# Fitting a nanobody to a DUF5753 domain-containing protein

How does a binder grip a surface where oily and charged side chains lie close together? This site, on a DUF5753 domain-containing protein from Frigoribacterium, mixes valines and a phenylalanine with threonines, lysine, arginine and glutamate. Covering the nonpolar groups can pay, but burying a polar group without a partner has a cost.

Target sequence: MSSMESLESQVRALGLGHLNYVIGDPEASKPYALVIAKKAEIWTTFFVDERGLVEEQSVRTYGDQEAASADFIRLLRNMARIAEIDAELAARRRAAGQS

Starting nanobody: DVQLVESGGGLVQPGGSLRLSCAASESTIRINAMAWYRQGPGEQRELVAVINSDGSANYADSVKGRFTISRDNAKNMVYLLMSNLRPEDTAVYYCNRPLRTPWGQGTQVTVSS

Computed backbone of the complex, before any changes:
């Protein structure tokens, strides 16, 4: 099993498979996605903006795949937490008639 | 538009050292990861080293232990200190943000006796 297949399985096992991410494509242009990929022998993570372009301030590099994968999962968990907060706030606005 | 200018290349004997410099036109570059690439004769451009915005650095296996990337955000500078140079390090060296094009003119490093 490749290390990237293992990461995909791990992400899904953690209940994070519904989040917007791309594994293994350094040319990914999926809007709003978190990307982990290897390019030119160096592991990277970055966000893609609304236009499908790399958000340059988000680019981080790592000395090996394990470090990149650990950070990728941490970032996905943060995305999940933000999504939960946003859903709770939206539900409160609907109940209060604010939206 | 941040302009990046490489300098510091030259002819050096095997085992020698050089320090390359990359001057950025604006301070906004300090929040980006910055990288050195190289392209040898007839070869594809390869990533050599990268320094994250927090100062942590990563290296290609071929240069680990011999090259050091650093940055001086006050001067808008990125450096590549090359030690124990080998003939296979001969290349044009370029600095840029990772994943970005186009490239500048670069600076030539030639390692030859």
């Amino acid at each position: 099993m490749s290390s990237m297949e293992s990461l995909e399985s791990q992400v899904r096992a953690l209940g994070l498979g519904h989040l917007n991410y791309v594994i293994g494509d350094p040319e990914a242009s999926k809007p709003y996605a978190l990307v982990i990929a290897k390019k030119a022998e160096i592991w990277t993570t970055f966000f893609v903006d609304e236009r499908g372009l790399v958000e340059e301030q988000s680019v981080r590099t790592y000395g090996d795949q394990e470090a990149a994968s650990a950070d990728f999962i941490r970032l996905l968990r943060n995305m999940a937490r933000i999504a939960e907060i946003d859903a709770e706030l939206a539900a409160r606005r609907r109940a209060a008639g604010q939206s | 538009d941040v302009q990046l200018v490489e300098s510091g290349g030259g002819l050096v004997q095997p085992g020698g050292s050089l320090r390359l410099s990359c001057a950025a036109s604006e301070s906004t570059i300090r929040i980006n990861a910055m990288a050195w690439y190289r392209q040898g004769p007839g070869e594809q451009r390869e990533l050599v080293a990268v320094i994250n915005s927090d100062g942590s650095a990563n290296y290609a296996d071929s240069v680990k232990g011999r090259f050091t990337i650093s940055r001086d955000n006050a001067k808008n500078m990125v450096y590549l200190l090359m030690s124990n140079l080998r003939p296979e390090d001969t290349a044009v060296y370029y600095c840029n943000r990772p994943l970005r094009t186009p490239w500048g003119q670069g600076t030539q490093v030639t390692v030859s006796s």

Nothing here was tested at the bench: all structures and binding effects are a model's predictions. Residues are numbered sequentially along each chain, with no antibody numbering scheme. Every swap is in the binder, and each variant is built on and compared with the template, the best design so far.

## Asp54Met + Leu99Asn

Q: Asp54 in CDR2 forms a salt bridge with target Arg60, and Leu99 in CDR3 rests against target Lys39, Phe46, Val54 and Val59. Tighter or looser binding after Asp54Met + Leu99Asn?

A: Looser, the model predicts, and it finds no reliable pose. Methionine cannot pair with arginine, and asparagine brings a polar amide to a largely oily patch. Either could be responsible.

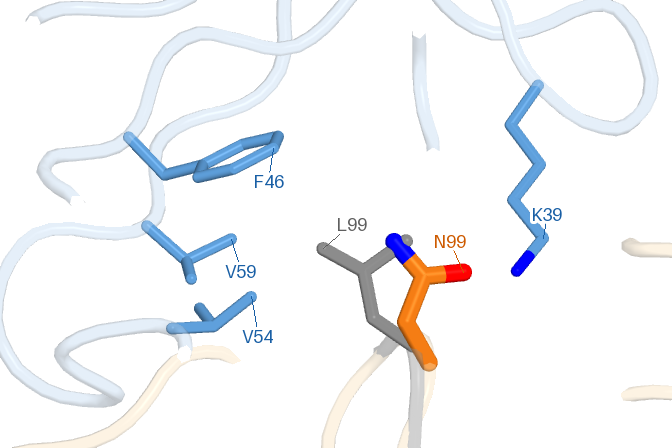
Leu99Asn overlaid on the template's pose near Lys39, Phe46, Val54 and Val59, with the old side chain gray, the new one orange and target residues blue. Dashes in these pictures mark polar contacts in a single prediction; only those that persist from model to model count as bonds in the text.

## Ala33Asp + Arg100Asn

Q: Ala33 in CDR1 grazes target Val59, while Arg100 in CDR3 pairs with target Glu56. How would binding shift with Ala33Asp + Arg100Asn?

A: It would likely weaken. The complex cannot be placed with confidence. A carboxylate beside a valine may be costly to strip of water, and the pair of swaps also removes a salt bridge.

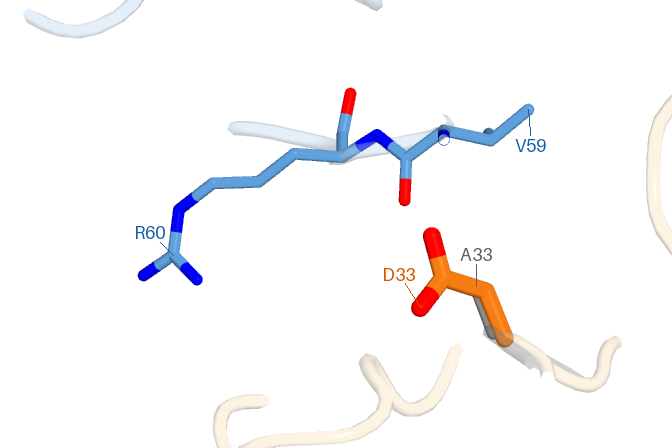
Ala33Asp overlaid on the template's pose, near target Val59 and Arg60.

## Pro98Tyr

Q: Pro98 in CDR3 makes no lasting contact with the target. Can Pro98Tyr be regarded as beneficial?

A: Yes, it is predicted to help, and this variant becomes the template. Tyr98 hydrogen-bonds to target Thr44 and lies against Thr44, Val59 and Thr61. A ring tipped with a hydroxyl plausibly suits threonines, which offer both methyl and hydroxyl groups. Elsewhere, binder Arg97 gains a salt bridge to target Glu56, and binder Val50 loses touch with target Ile42.

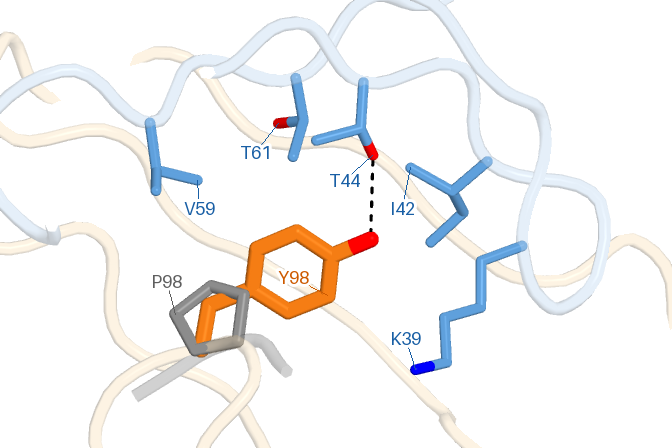
Pro98Tyr with target Thr44, Val59 and Thr61.

## Asn52Tyr + Arg100His

Q: Asn52 in CDR2 hydrogen-bonds to the backbone and side chain of target Thr61. Arg100 leans on target Glu56 and pairs with its charge. Tighter or looser after Asn52Tyr + Arg100His?

A: Much looser, by prediction, with no dependable pose. Tyrosine probably cannot reproduce the small amide's bonds, and histidine is shorter than arginine and mostly uncharged.

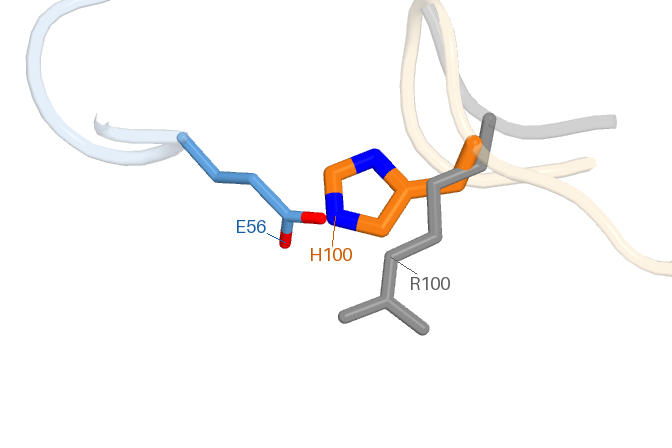
Arg100His overlaid on the template's pose, beside target Glu56.

## Asp54Gly + Asn58Lys

Q: Asp54 pairs with target Arg60. Asn58, also in CDR2, hydrogen-bonds to target Thr61 and the backbone of Thr61 and Gly63, and touches Tyr62. What would Asp54Gly + Asn58Lys do to binding?

A: It would likely weaken sharply. No convincing pose emerges. Glycine gives up the salt bridge, and lysine cannot both donate and accept hydrogen bonds as asparagine does, so two polar anchors may fail together.

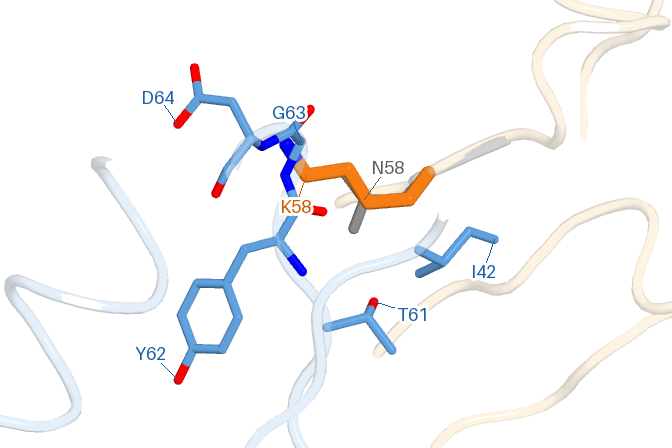
Asn58Lys overlaid on the template's pose, near target Thr61, Tyr62 and Gly63.

## Ala33Val

Q: Ala33 only brushes target Val59. Does Ala33Val benefit engagement of the target?

A: No, it is inconsequential in the model, and the template stays. Val33 does settle against Val59, but the added contact seems too modest to matter alone.

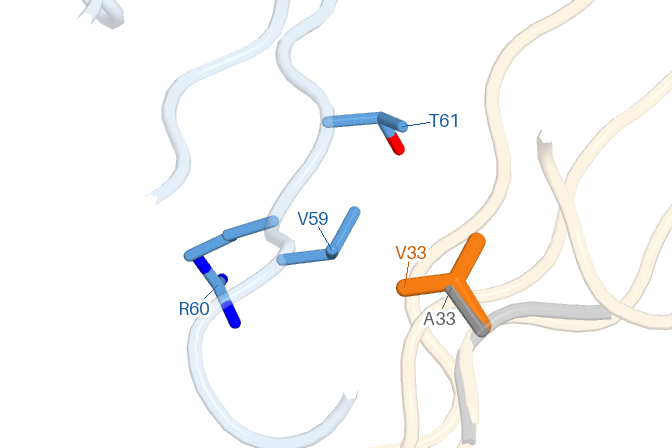
Ala33Val with target Val59, Arg60 and Thr61.

## Tyr98Leu + Arg100Gly

Q: Tyr98 bonds to target Thr44 and covers Thr44, Val59 and Thr61, while Arg100 pairs with target Glu56. Tighter or looser after Tyr98Leu + Arg100Gly?

A: Far looser, according to the model, which offers no trustworthy pose. Leucine lacks the ring and hydroxyl, and glycine removes the charge. This variant cannot separate the two losses.

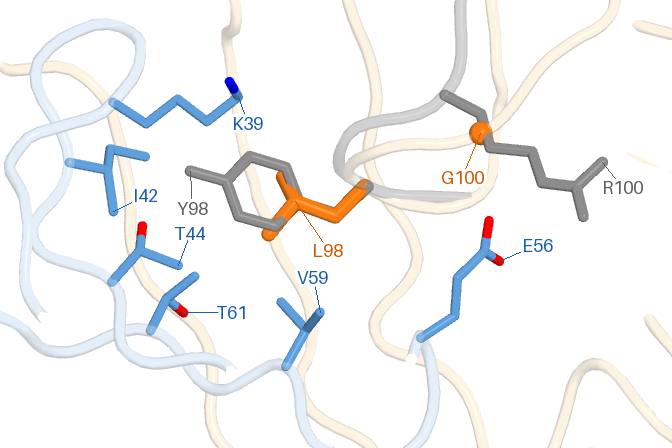
Tyr98Leu + Arg100Gly with target Thr44, Glu56, Val59 and Thr61.

## Ala33Val + Leu99Phe

Q: Ala33 skims target Val59, and Leu99 now contacts target Val54 and Val59. How would binding shift if the binder took on Ala33Val + Leu99Phe?

A: It would probably strengthen, and both swaps enter the template. Val33 meets Val59, while Phe99 keeps both valines and adds target Lys39, Thr44 and Phe46. Since Ala33Val alone changed little, the likely source is the broader ring filling this patch.

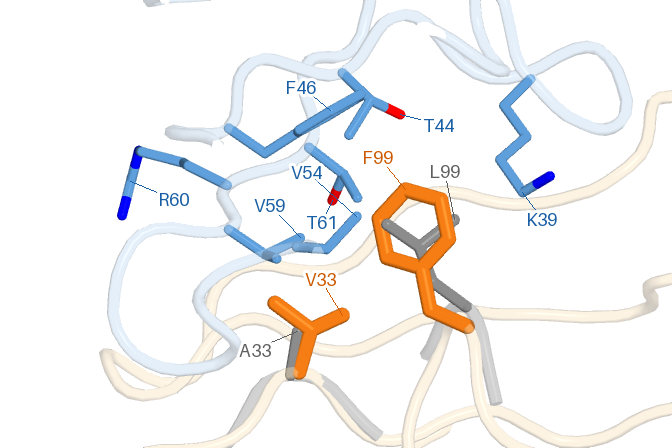
Ala33Val + Leu99Phe with target Lys39, Thr44, Phe46, Val54 and Val59.

## Asn32Leu + Phe99Ile

Q: Asn32 in CDR1 hardly reaches target Glu56. Phe99 spans target Lys39, Thr44, Phe46, Val54 and Val59. Can Asn32Leu + Phe99Ile be counted as beneficial?

A: Yes, the prediction improves, and both are carried forward. Leu32 rests on Glu56, perhaps along its carbon stem. Ile99 gives up Thr44 and Phe46 but reaches Glu56. Binder Tyr98 gains contact with Lys39, and binder Arg100 slips away from Glu56. The contacts do not reveal which swap helps.

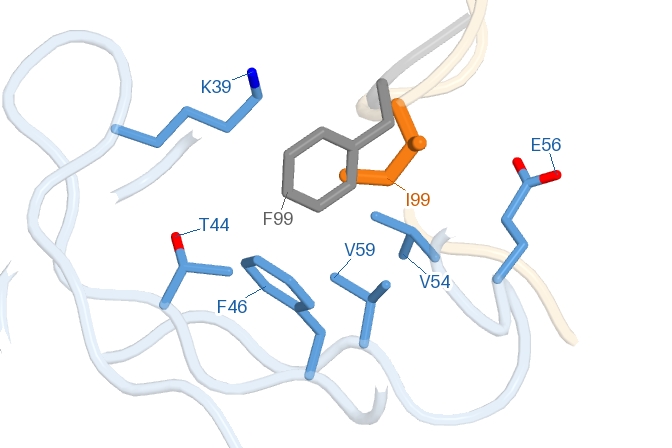
Phe99Ile with target Lys39, Phe46, Val54, Glu56 and Val59.

## Ile99Phe + Arg100Gly

Q: Ile99 touches target Lys39, Val54, Glu56 and Val59, while Arg100 just grazes Glu56. Tighter or looser after Ile99Phe + Arg100Gly?

A: Tighter, as modelled, and this becomes the template. Phe99 holds all of isoleucine's partners and regains target Phe46. Gly100 makes no persistent contact. The ring may supply the gain, or glycine may ease the loop. Arginine appears dispensable here, which suggests that losing Tyr98 hurt the earlier Tyr98Leu + Arg100Gly variant.

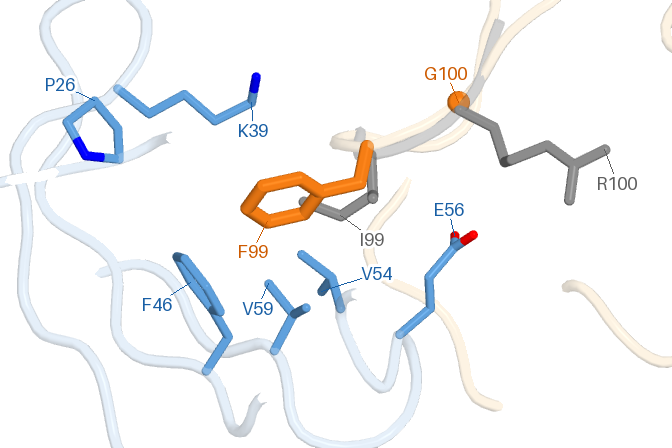
Ile99Phe + Arg100Gly with target Lys39, Phe46, Val54, Glu56 and Val59.

## Asn52Tyr + Asp54Val

Q: Asn52 bonds to target Thr61, and Asp54 pairs with target Arg60. How would binding respond to Asn52Tyr + Asp54Val?

A: It would likely weaken greatly, and the pose becomes uncertain. Both new side chains are more hydrophobic, which probably serves poorly where the target strand presents backbone polar groups and a positive charge.

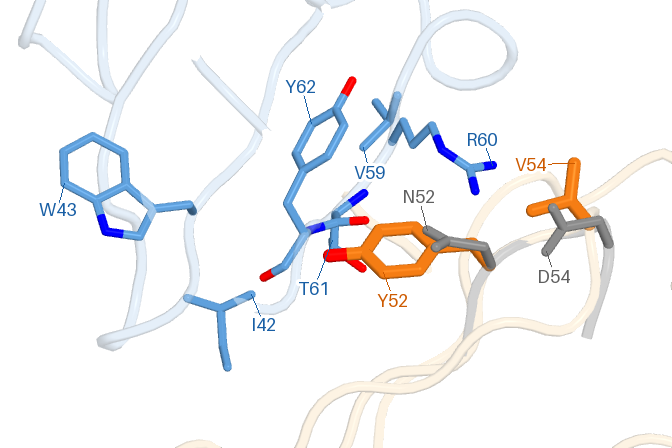
Asn52Tyr + Asp54Val overlaid on the template's pose, near target Arg60, Thr61 and Tyr62.

## Val33Gln

Q: Val33 sits against target Val59. Can Val33Gln be regarded as beneficial?

A: No, it is predicted to be strongly detrimental. Gln33 still touches Val59 and hydrogen-bonds to its backbone, and binder Asn58 gains a bond to the backbone of target Thr61. These contacts do not explain the drop. Possibly the longer polar side chain costs more to bury than its bond repays.

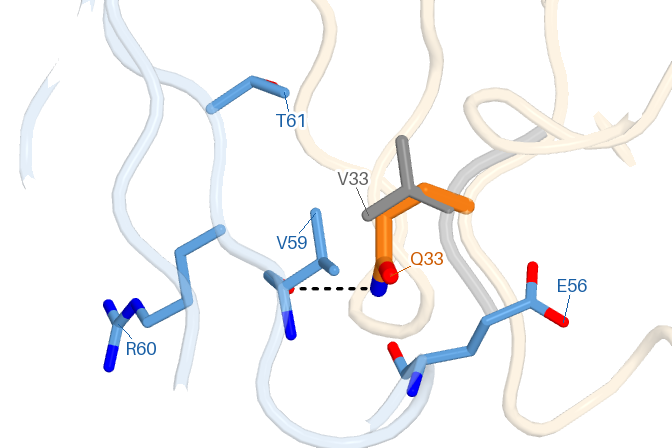
Val33Gln with target Glu56, Val59, Arg60 and Thr61.

## Tyr98Pro + Phe99Leu

Q: Tyr98 now bonds to the backbone of target Lys39 and lies on Lys39, Thr44, Val59 and Thr61. Phe99 covers target Lys39, Phe46, Val54, Glu56 and Val59. Tighter or looser after Tyr98Pro + Phe99Leu?

A: Much looser, the model says. Pro98 holds no steady contact, Leu99 keeps only Lys39 and Val54, and binder Asn58 leaves target Ile42. Without its two rings, CDR3 apparently covers too little of the site.

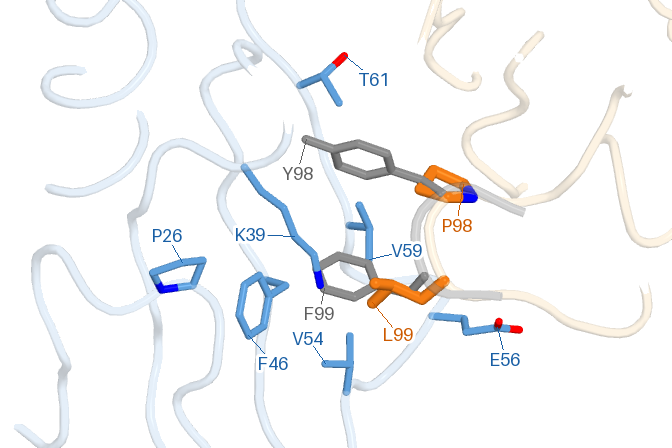
Tyr98Pro + Phe99Leu with target Lys39, Phe46, Val54, Val59 and Thr61.

## Phe99Leu

Q: Phe99 lies across target Lys39, Phe46, Val54, Glu56 and Val59. How would binding shift with Phe99Leu alone?

A: It would likely weaken. Leu99 retains only Lys39, and binder Tyr98 stops packing against that lysine, although binder Asn58 gains a bond to the backbone of target Thr61. Leucine seems to fill the patch less well than phenylalanine. The loss is milder than with Tyr98Pro added, implying that both rings contribute.

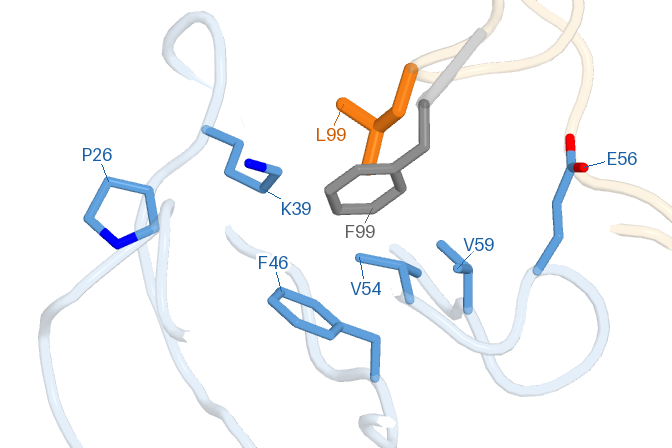
Phe99Leu with target Lys39, Phe46, Val54 and Val59.

## Asn52Tyr + Phe99Tyr

Q: Asn52 bonds to target Thr61, and Phe99 occupies the patch around target Phe46. Is Asn52Tyr + Phe99Tyr beneficial?

A: No, the model finds it highly detrimental and settles on no firm pose. A hydroxyl may be unwelcome in the oily patch, but every variant carrying Asn52Tyr has fared badly, so Tyr99 cannot be judged separately.

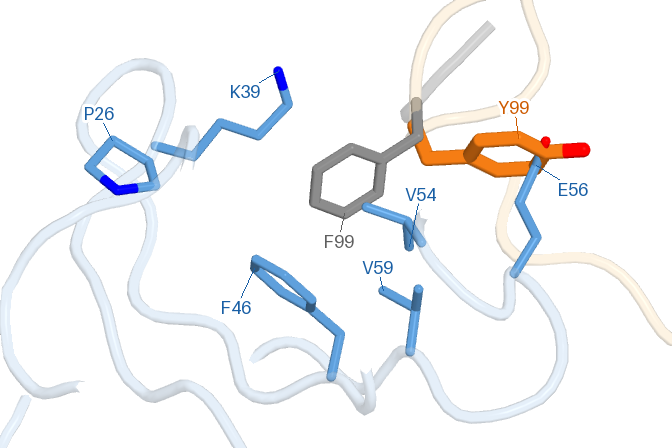
Phe99Tyr overlaid on the template's pose, near target Lys39, Phe46, Val54 and Val59.

## Val50Asn + Asn52His

Q: Val50 in CDR2 presses on target Thr61, the residue to which Asn52 bonds. Tighter or looser after Val50Asn + Asn52His?

A: Far looser is the prediction, with no credible pose. Asparagine replaces a nonpolar contact, and histidine, though polar, may not match the amide's geometry. Both changes could disturb the hold on the same threonine.

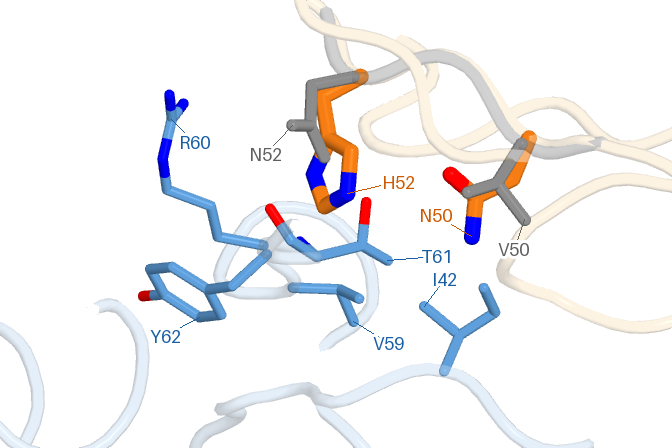
Val50Asn + Asn52His overlaid on the template's pose, near target Ile42, Arg60 and Thr61.

## Val50Phe + Phe99Gly

Q: Val50 touches target Thr61, and Phe99 covers target Phe46 and its surroundings. How would binding shift with Val50Phe + Phe99Gly?

A: It would probably weaken a great deal, and the binder's placement is left in doubt. Glycine would leave the oily patch uncovered, while phenylalanine at position 50 may crowd Thr61.

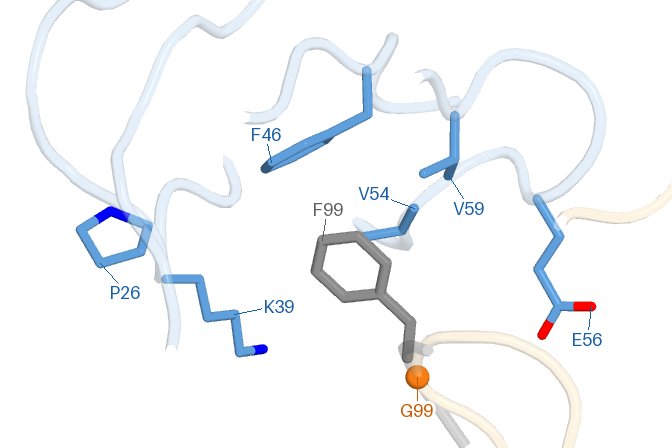
Phe99Gly overlaid on the template's pose, near target Lys39, Phe46, Val54 and Val59.

## What this target wants from a binder

The best design overall carries Asn32Leu + Ala33Val + Pro98Tyr + Leu99Phe + Arg100Gly. It is predicted to bind far better than the starting nanobody, with a confidently modelled interface.

Final nanobody: DVQLVESGGGLVQPGGSLRLSCAASESTIRILVMAWYRQGPGEQRELVAVINSDGSANYADSVKGRFTISRDNAKNMVYLLMSNLRPEDTAVYYCNRYFGTPWGQGTQVTVSS

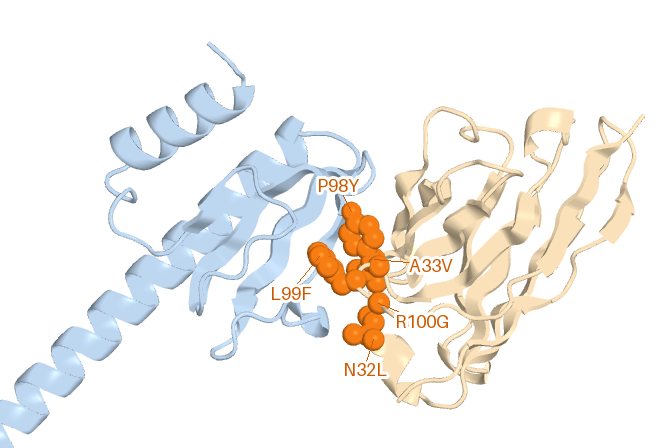
The whole final complex, with the target pale blue, the binder pale orange and side chains that differ from the start as orange spheres.

The predictions favor two neighboring rings in CDR3: tyrosine at 98, lying over target Thr44, Val59 and Thr61 with a hydrogen bond available, and phenylalanine at 99, filling the patch of target Lys39, Phe46, Val54 and Val59. Binder Arg97 supplies the charge for target Glu56, and position 100 can be glycine in this setting. In CDR1, they favor a small nonpolar residue at 33 against target Val59 and accommodate leucine at 32 against Glu56.

In CDR2, the predictions favor keeping Val50 and the amides of Asn52 and Asn58 around target Thr61, with Asp54 facing target Arg60. These positions were only changed in double swaps, so their individual worth is uncertain. The changes they discourage are rings at 52, loss of the charge at 54, polar side chains at 33, and removal of the ring at 98 or 99.